Engineer: The target is an HPt domain-containing protein from Phascolarctobacterium.

Target sequence: MHLQELPQYVAIDIQEALEERFMESEAMYVRFLRKLLTSDDYKLMEEAAAAENWQEVLRYAHNLKGVCATLGLTGLQAQFADIVSLLRNEEYTVAQLQEKLVAVKHEWQRTLQYIEQLESA

Starting minibinder sequence: EIEELIRRLRAMVDSEEFRRMLEELKRKGIEEDYNALRNLIRSSRRLIDDYLSWGRPDNPFMYDLLLEYFEFGEILEREVKEAIRTGIGRSQR

Modelled complex:
Amino acid sequence: MHLQELPQYVAIDIQEALEERFMESEAMYVRFLRKLLTSDDYKLMEEAAAAENWQEVLRYAHNLKGVCATLGLTGLQAQFADIVSLLRNEEYTVAQLQEKLVAVKHEWQRTLQYIEQLESA
Amino acid sequence: EIEELIRRLRAMVDSEEFRRMLEELKRKGIEEDYNALRNLIRSSRRLIDDYLSWGRPDNPFMYDLLLEYFEFGEILEREVKEAIRTGIGRSQR
Repeated sequence: MHLQELPQYVAIDIQEALEERFMESEAMYVRFLRKLLTSDDYKLMEEAAAAENWQEVLRYAHNLKGVCATLGLTGLQAQFADIVSLLRNEEYTVAQLQEKLVAVKHEWQRTLQYIEQLESA
Repeated sequence: EIEELIRRLRAMVDSEEFRRMLEELKRKGIEEDYNALRNLIRSSRRLIDDYLSWGRPDNPFMYDLLLEYFEFGEILEREVKEAIRTGIGRSQR
């Protein structure tokens, strides 16, 4: 799959990412997109959530928000931002948080499936 | 570690040497190298600003990205100095 096909399936602003943070290098950008395939941060966030360690969930979600912002993954960026915002507001419920975690899991898995199909430049 | 890379990258792209290199590339009309150096400077400054605005995320992805910027900056500095010396852009060499 070519990079330019990715927006058909994933909420992503490729042009903004390339112009602002990847020196207009598609090869660099694809390489960093593919780093998500081997990143441990998402798995560690899920493990923290299973252990009900919400402080660690906040830490990993905050980091993942930054990574997604860097890559122009606007959908995931917004979903991690929602988790961060919820955890920073002292009136959240575990049910609200679990609902957000289910939603971001779906988007994360789908996004990685399409990134895996990208041709190496 | 990330903070050290930030400080070093900022010092590199804000240096007087980089400013003079841009001026010389423009004066000699070496457009390819001028654009590459200008883009590195602009993108580096944007990345630093984003890092700060995102709350200084501490993860291997950010470290790797900042390191790649710094290492590319070192490579580009050498290539630009050669382009200025010879008058011949990167792709023509």

Analyst: All structures and binding effects here are computed predictions rather than measurements.

Engineer: Is there any binding benefit from Pro57→Leu/Asp58→Tyr in the binder?

Analyst: No predicted benefit, and no harm. Both original loop residues only graze target Asn63. Leu57 reaches target His62, while Tyr58 stays marginal despite its larger side chain. The starting design remains the running best.

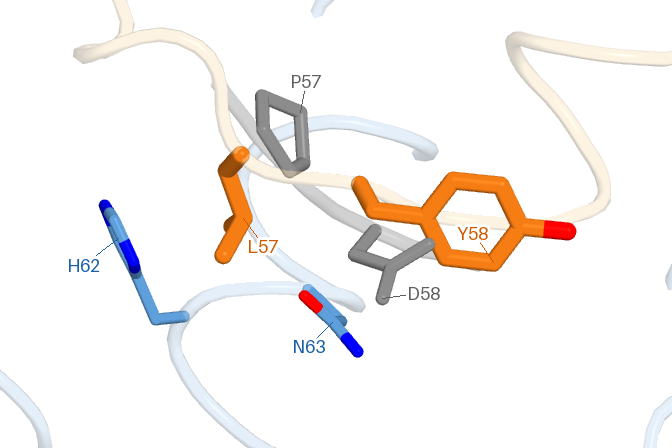
Pro57→Leu/Asp58→Tyr near target His62 and Asn63, with old side chains gray, new ones orange and target residues blue. Here and below, any dashes link polar atoms that lie close in one sampled model; the text follows the consensus of the predictions, so the two can differ.

Engineer: How does Ser43→Asp/Asp64→Pro alter the interaction?

Analyst: The predicted interaction is diminished. Position 43 in helix 3 stays peripheral. In helix 4, Pro64 still touches target Phe32 but loses aspartate's salt bridge to target Lys35. That loss, or proline's tendency to disturb helices, could be responsible, though neither mutation is isolated.

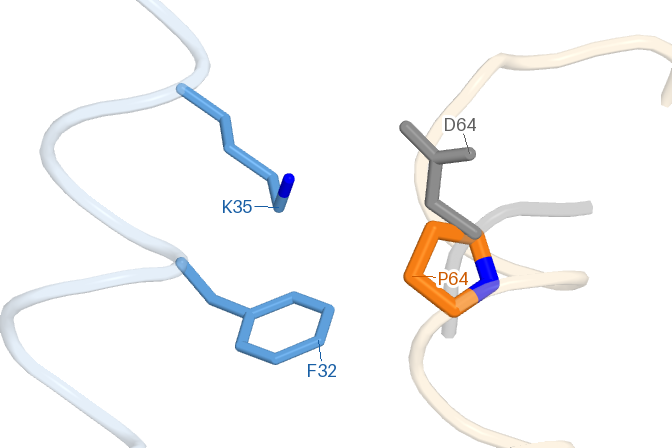
Asp64→Pro beside target Phe32 and Lys35.

Engineer: Is binding enhanced by Arg42→Ala?

Analyst: No, it is predicted to be essentially unaltered. This helix 3 arginine only brushes target Glu20, and alanine has no lasting contact, so there seems little to lose.

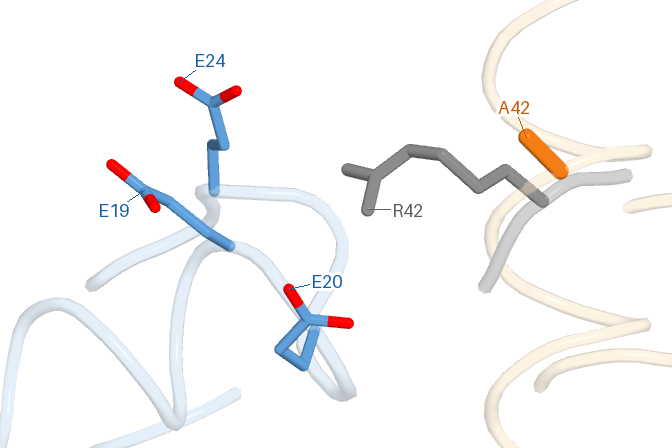
Arg42→Ala with target Glu19, Glu20 and Glu24.

Engineer: Any benefit from Asn59→Lys?

Analyst: Neither benefit nor harm is expected. The loop asparagine rests against target Asn63, whereas lysine finds no steady partner. That contact appears dispensable here.

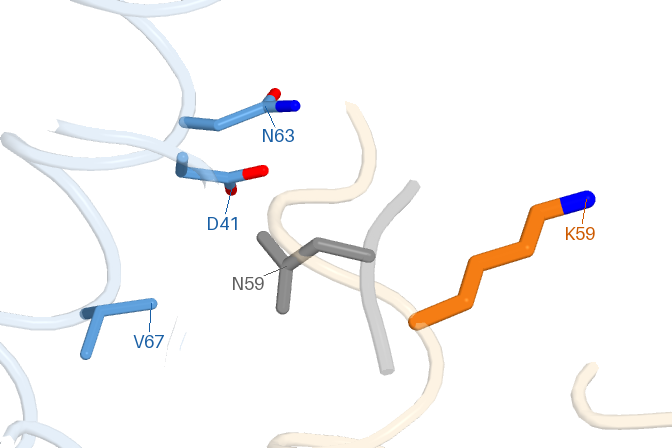
Asn59→Lys with target Asp41, Asn63 and Val67.

Engineer: What does Arg42→His/Trp54→Ser do to the interaction?

Analyst: It leaves the modelled interaction about the same. His42 packs against target Glu20 and hydrogen-bonds to it. Further along helix 3, serine gives up tryptophan's coverage of target Gly66, Ala69 and Thr70 for a backbone hydrogen bond to target His62. Binder Ser43 also engages target Arg21 and the Met23 backbone. Gains and losses may cancel.

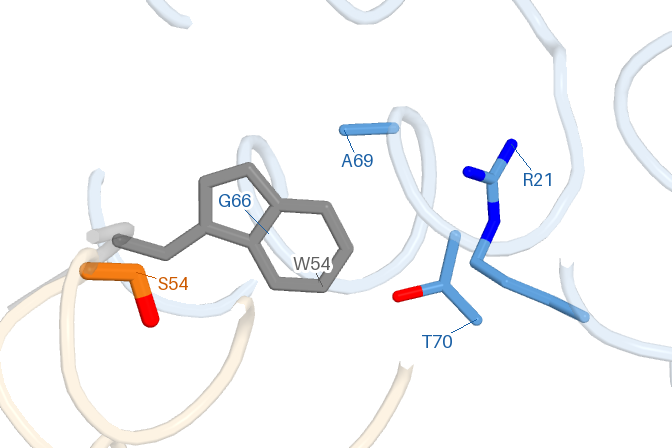
Trp54→Ser with target Arg21, Gly66, Ala69 and Thr70.

Engineer: Does Phe61→Asn enhance binding?

Analyst: No, predicted binding is diminished. From helix 4, phenylalanine lies against target Phe32, Lys35, Val67, Thr70 and Leu71. Asparagine keeps only Lys35 and Val67, and its polar amide probably suits this largely hydrophobic patch poorly. New contacts from the binder loop to target Gly66 and Val67 do not make up the difference.

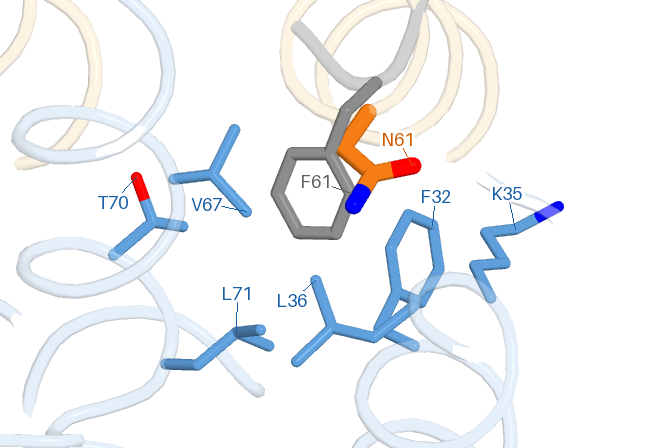
Phe61→Asn among target Phe32, Lys35, Leu36, Val67, Thr70 and Leu71.

Engineer: Is anything gained from Leu65→Val?

Analyst: No gain or loss is predicted. Leucine in helix 4 touches target Phe22 and Phe32. The shorter valine reaches only Phe32, which apparently suffices.

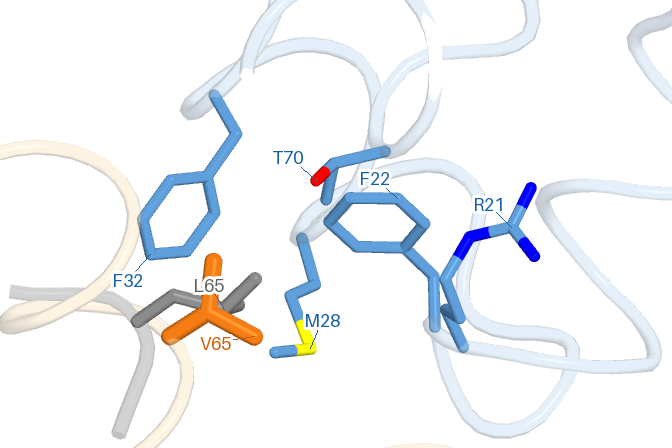
Leu65→Val with target residues including Phe22 and Phe32.

Engineer: How does Phe61→Ser/Glu68→Phe change the interaction?

Analyst: The computed interaction is diminished, and the binder sits differently on the target. Ser61 leaves the hydrophobic patch for target Asp41 and Tyr60, hydrogen-bonding to the former. Position 68, also in helix 4, loses target Met28 and a salt bridge to target Arg31. Its new ring meets target Phe32, Lys35, Thr70 and Leu71, suggesting that it takes over the site vacated by binder Phe61.

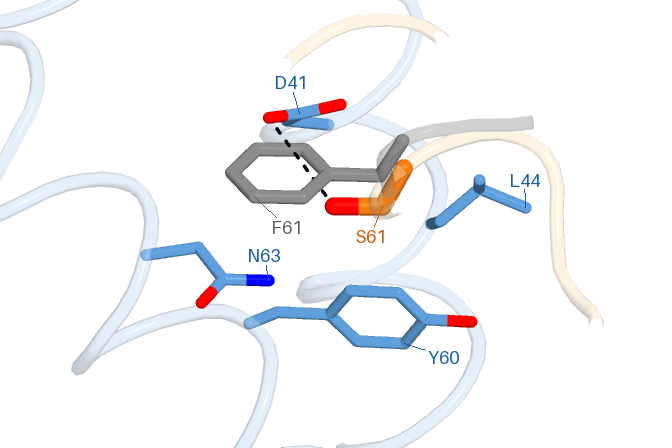
Phe61→Ser near target Asp41, Leu44, Tyr60 and Asn63, with the old binder overlaid on the new pose.

Engineer: Is binding enhanced by Leu40→Met/Glu68→Leu?

Analyst: No, it is essentially unaltered in the prediction. Position 40 in helix 3 loses a faint contact with target Met23. Leu68 gives up the salt bridge to target Arg31 but keeps target Met28 and Phe32, while binder Tyr69 slips off Met28. Packing may matter more than charge at position 68.

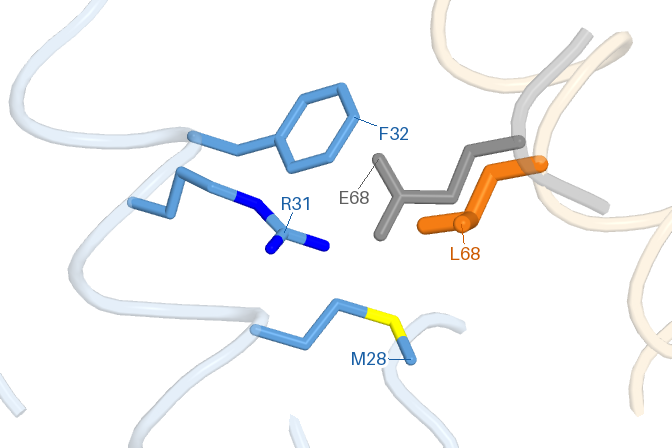
Glu68→Leu beside target Met28, Arg31 and Phe32.

Engineer: Any binding benefit from Phe61→Ile?

Analyst: Yes, a large predicted benefit, and this candidate becomes the running best. Isoleucine keeps target Lys35 and adds Leu36, giving up the ring's other partners. The binder loop also engages: Gly55 makes a backbone hydrogen bond to target His62, Pro57 meets target Gly66, and Asn59 meets target Val67. Asparagine at 61 brings the last two contacts as well, so the advantage plausibly comes from a side chain that is both compact and hydrophobic.

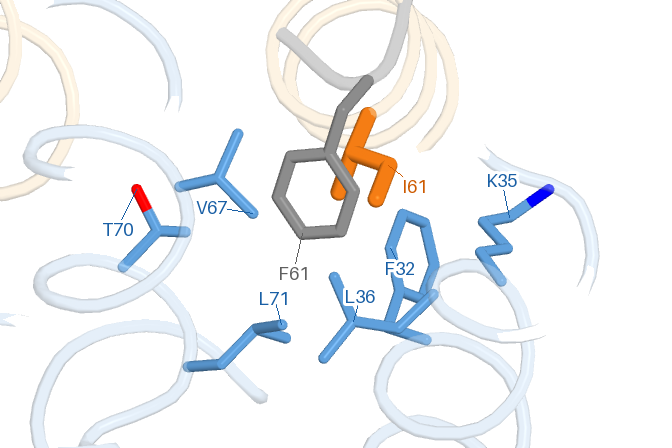
Phe61→Ile among target Phe32, Lys35, Leu36, Val67, Thr70 and Leu71.

Engineer: With Ile61 carried forward, how does Pro57→Thr/Met62→Gln alter the interaction?

Analyst: It is predicted to weaken. Position 57 shifts from target Gly66 to Asn63. In helix 4, Gln62 touches target Val67 and replaces methionine's packing against target Thr70 with a hydrogen bond. Binder Gly55 and Asp58 lose backbone hydrogen bonds to target His62 and Asn63, although binder Trp54 gains one to His62. Proline may hold the loop in shape, but either mutation could carry the cost.

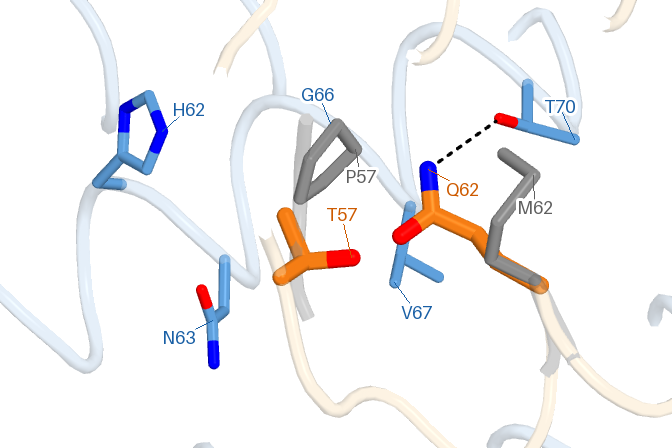
Pro57→Thr/Met62→Gln with target His62, Asn63, Gly66, Val67 and Thr70.

Engineer: Does Ser43→Asn/Arg46→Met enhance binding?

Analyst: No, expected binding is essentially unaltered. Position 43 remains at the fringe, near target Glu19. Also in helix 3, Met46 preserves arginine's packing against target Glu20 without the salt bridge, suggesting that this charge pair adds little.

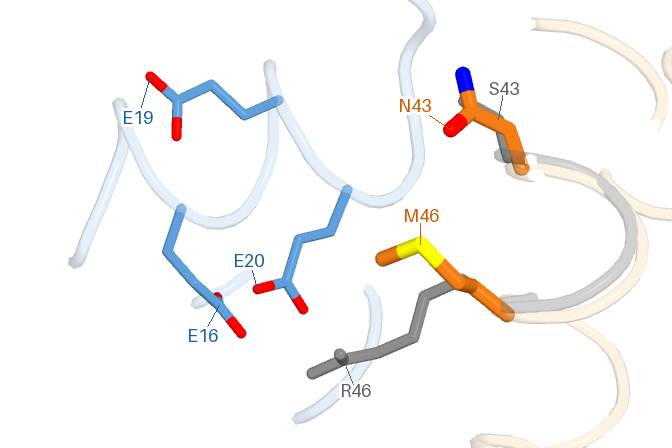
Ser43→Asn/Arg46→Met near target Glu16, Glu19 and Glu20.

Engineer: Any benefit from Tyr69→Leu?

Analyst: Yes, a predicted benefit, so Leu69 joins the running best. This helix 4 position keeps target Met23 but loses tyrosine's packing against target Arg21 and its hydrogen bond to that residue's backbone. Meanwhile, binder Asn39 and Leu40 settle against target Met23, and binder Ser43 against target Arg21. The smaller side chain may let helix 3 fit more closely, outweighing the lost bond.

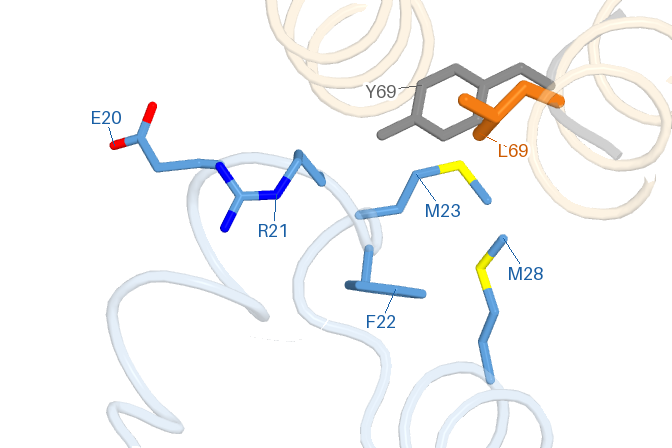
Tyr69→Leu with target Glu20, Arg21, Phe22, Met23 and Met28.

Engineer: How does Arg42→His/Asn59→Glu affect the interaction?

Analyst: The modelled interaction is enhanced, and both mutations enter the running best. In this background, Arg42 has a hydrogen bond to the target Glu19 backbone and a salt bridge to target Glu24. Histidine trades these for packing and a hydrogen bond with target Glu20. Glu59 keeps target Val67 and hydrogen-bonds to target Ser39, though it also lies against the like-charged target Asp41. The new hydrogen bonds may help, but neither mutation can be credited alone.

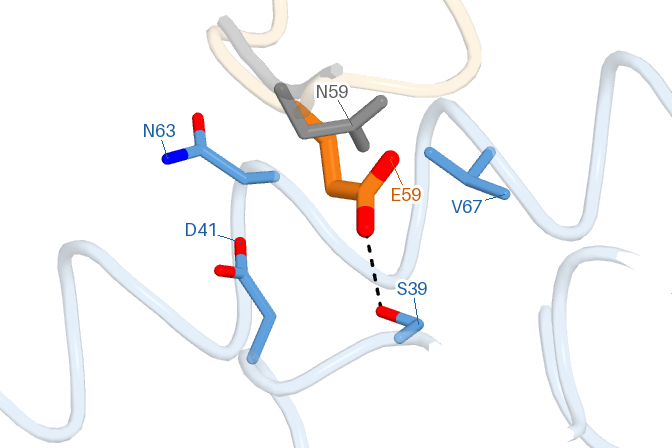
Asn59→Glu with target Ser39, Asp41, Asn63 and Val67.

Engineer: Is binding enhanced by Leu47→Ile/Glu59→Thr?

Analyst: No, it is computed to be about the same. Either residue at 47, in helix 3, touches target Arg21. Thr59 keeps target Val67 and adds Asn63, shedding both the bond to target Ser39 and the likely repulsion from target Asp41, which may offset each other. Binder Trp54 gains a backbone hydrogen bond to target His62 as binder Asp58 loses one to target Asn63.

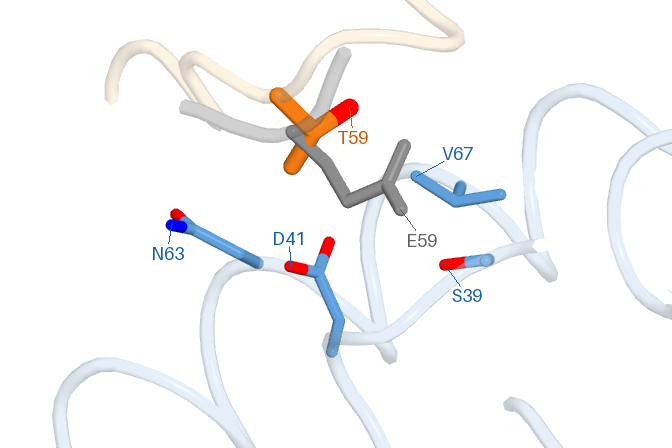
Glu59→Thr with target Ser39, Asp41, Asn63 and Val67.

Engineer: Any benefit from Glu68→Phe by itself?

Analyst: No benefit and no harm are predicted. The ring keeps target Met28 and Phe32 and lies against target Arg31 in place of the salt bridge, while binder Asp64 loses touch with Phe32. This points to Ser61 as the likelier problem in the earlier pairing, although the backgrounds differ.

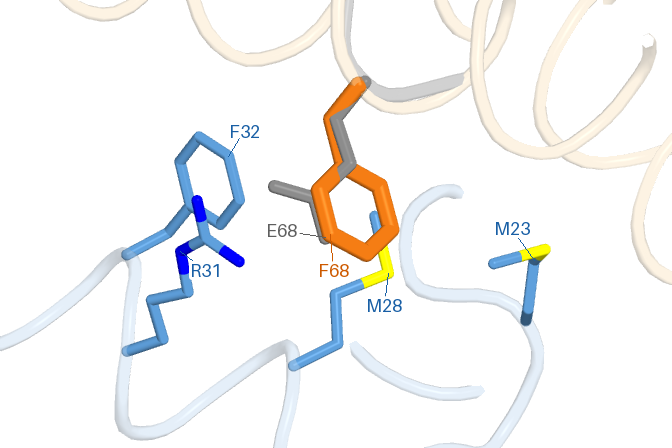
Glu68→Phe with target Met23, Met28, Arg31 and Phe32.

Engineer: How does Met62→Val/Phe72→Tyr alter the interaction?

Analyst: It leaves predicted binding essentially unchanged. Val62 keeps target Val67 but loses Thr70, and either ring at 72, in helix 4, rests on target Met23. Binder Glu59 gains target Asn63, and binder Trp54 loses target Gly66. Binder Arg46 loses both a salt bridge to target Glu16 and its proximity to the like-charged target Arg21. These shifts seem to balance.

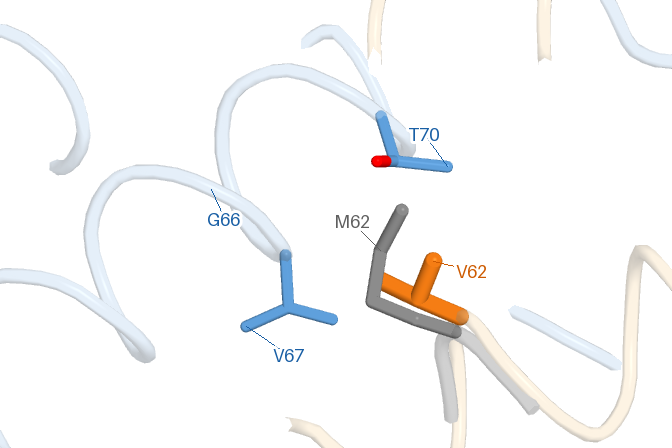
Met62→Val beside target Gly66, Val67 and Thr70.

Engineer: Which candidate is best overall?

Analyst: The one carrying Arg42→His/Asn59→Glu/Phe61→Ile/Tyr69→Leu. It is predicted to bind far better than the start, and its interface is modelled with confidence.

Final sequence: EIEELIRRLRAMVDSEEFRRMLEELKRKGIEEDYNALRNLIHSSRRLIDDYLSWGRPDEPIMYDLLLELFEFGEILEREVKEAIRTGIGRSQR

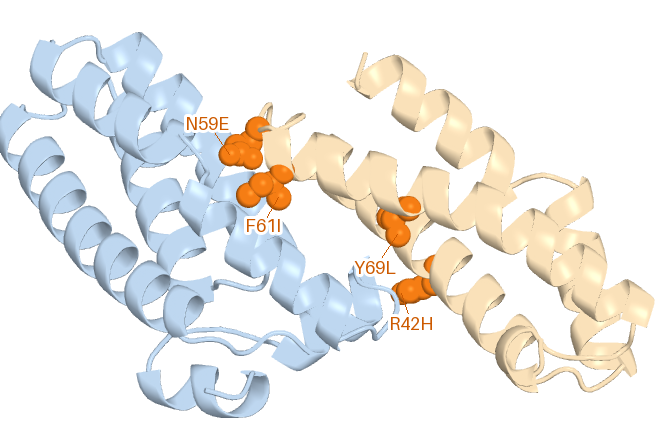
The final complex, with the target pale blue, the binder pale orange and side chains that differ from the start as orange spheres.

Engineer: What does this target want from a binder?

Analyst: The predictions favor a hydrophobic face on helix 4 with moderately sized side chains. The clearest preferences are isoleucine at 61, against target Lys35, Leu36 and Val67, and leucine at 69, against target Met23 and Met28. Each replaces an aromatic ring and brings new contacts elsewhere in the binder. Binder Met62, Leu65 and Phe72 extend this face and tolerate the conservative replacements tried, while position 68 accepts glutamate, leucine or phenylalanine.

Around that face, the favored design pairs binder Asp64 with target Lys35 and lays its loop along target His62, Asn63 and Gly66. Binder His42 and Glu59, favored as a pair, hydrogen-bond to target Glu20 and Ser39. Helix 3 also supplies Trp54 for packing and Asp50 for a salt bridge to target Arg21, though neither contribution is isolated.

The predictions argue against small polar residues at 61. Less certainly, because those mutations come in pairs, they also disfavor proline at 64 with aspartate at 43, and giving up Pro57 while making position 62 polar.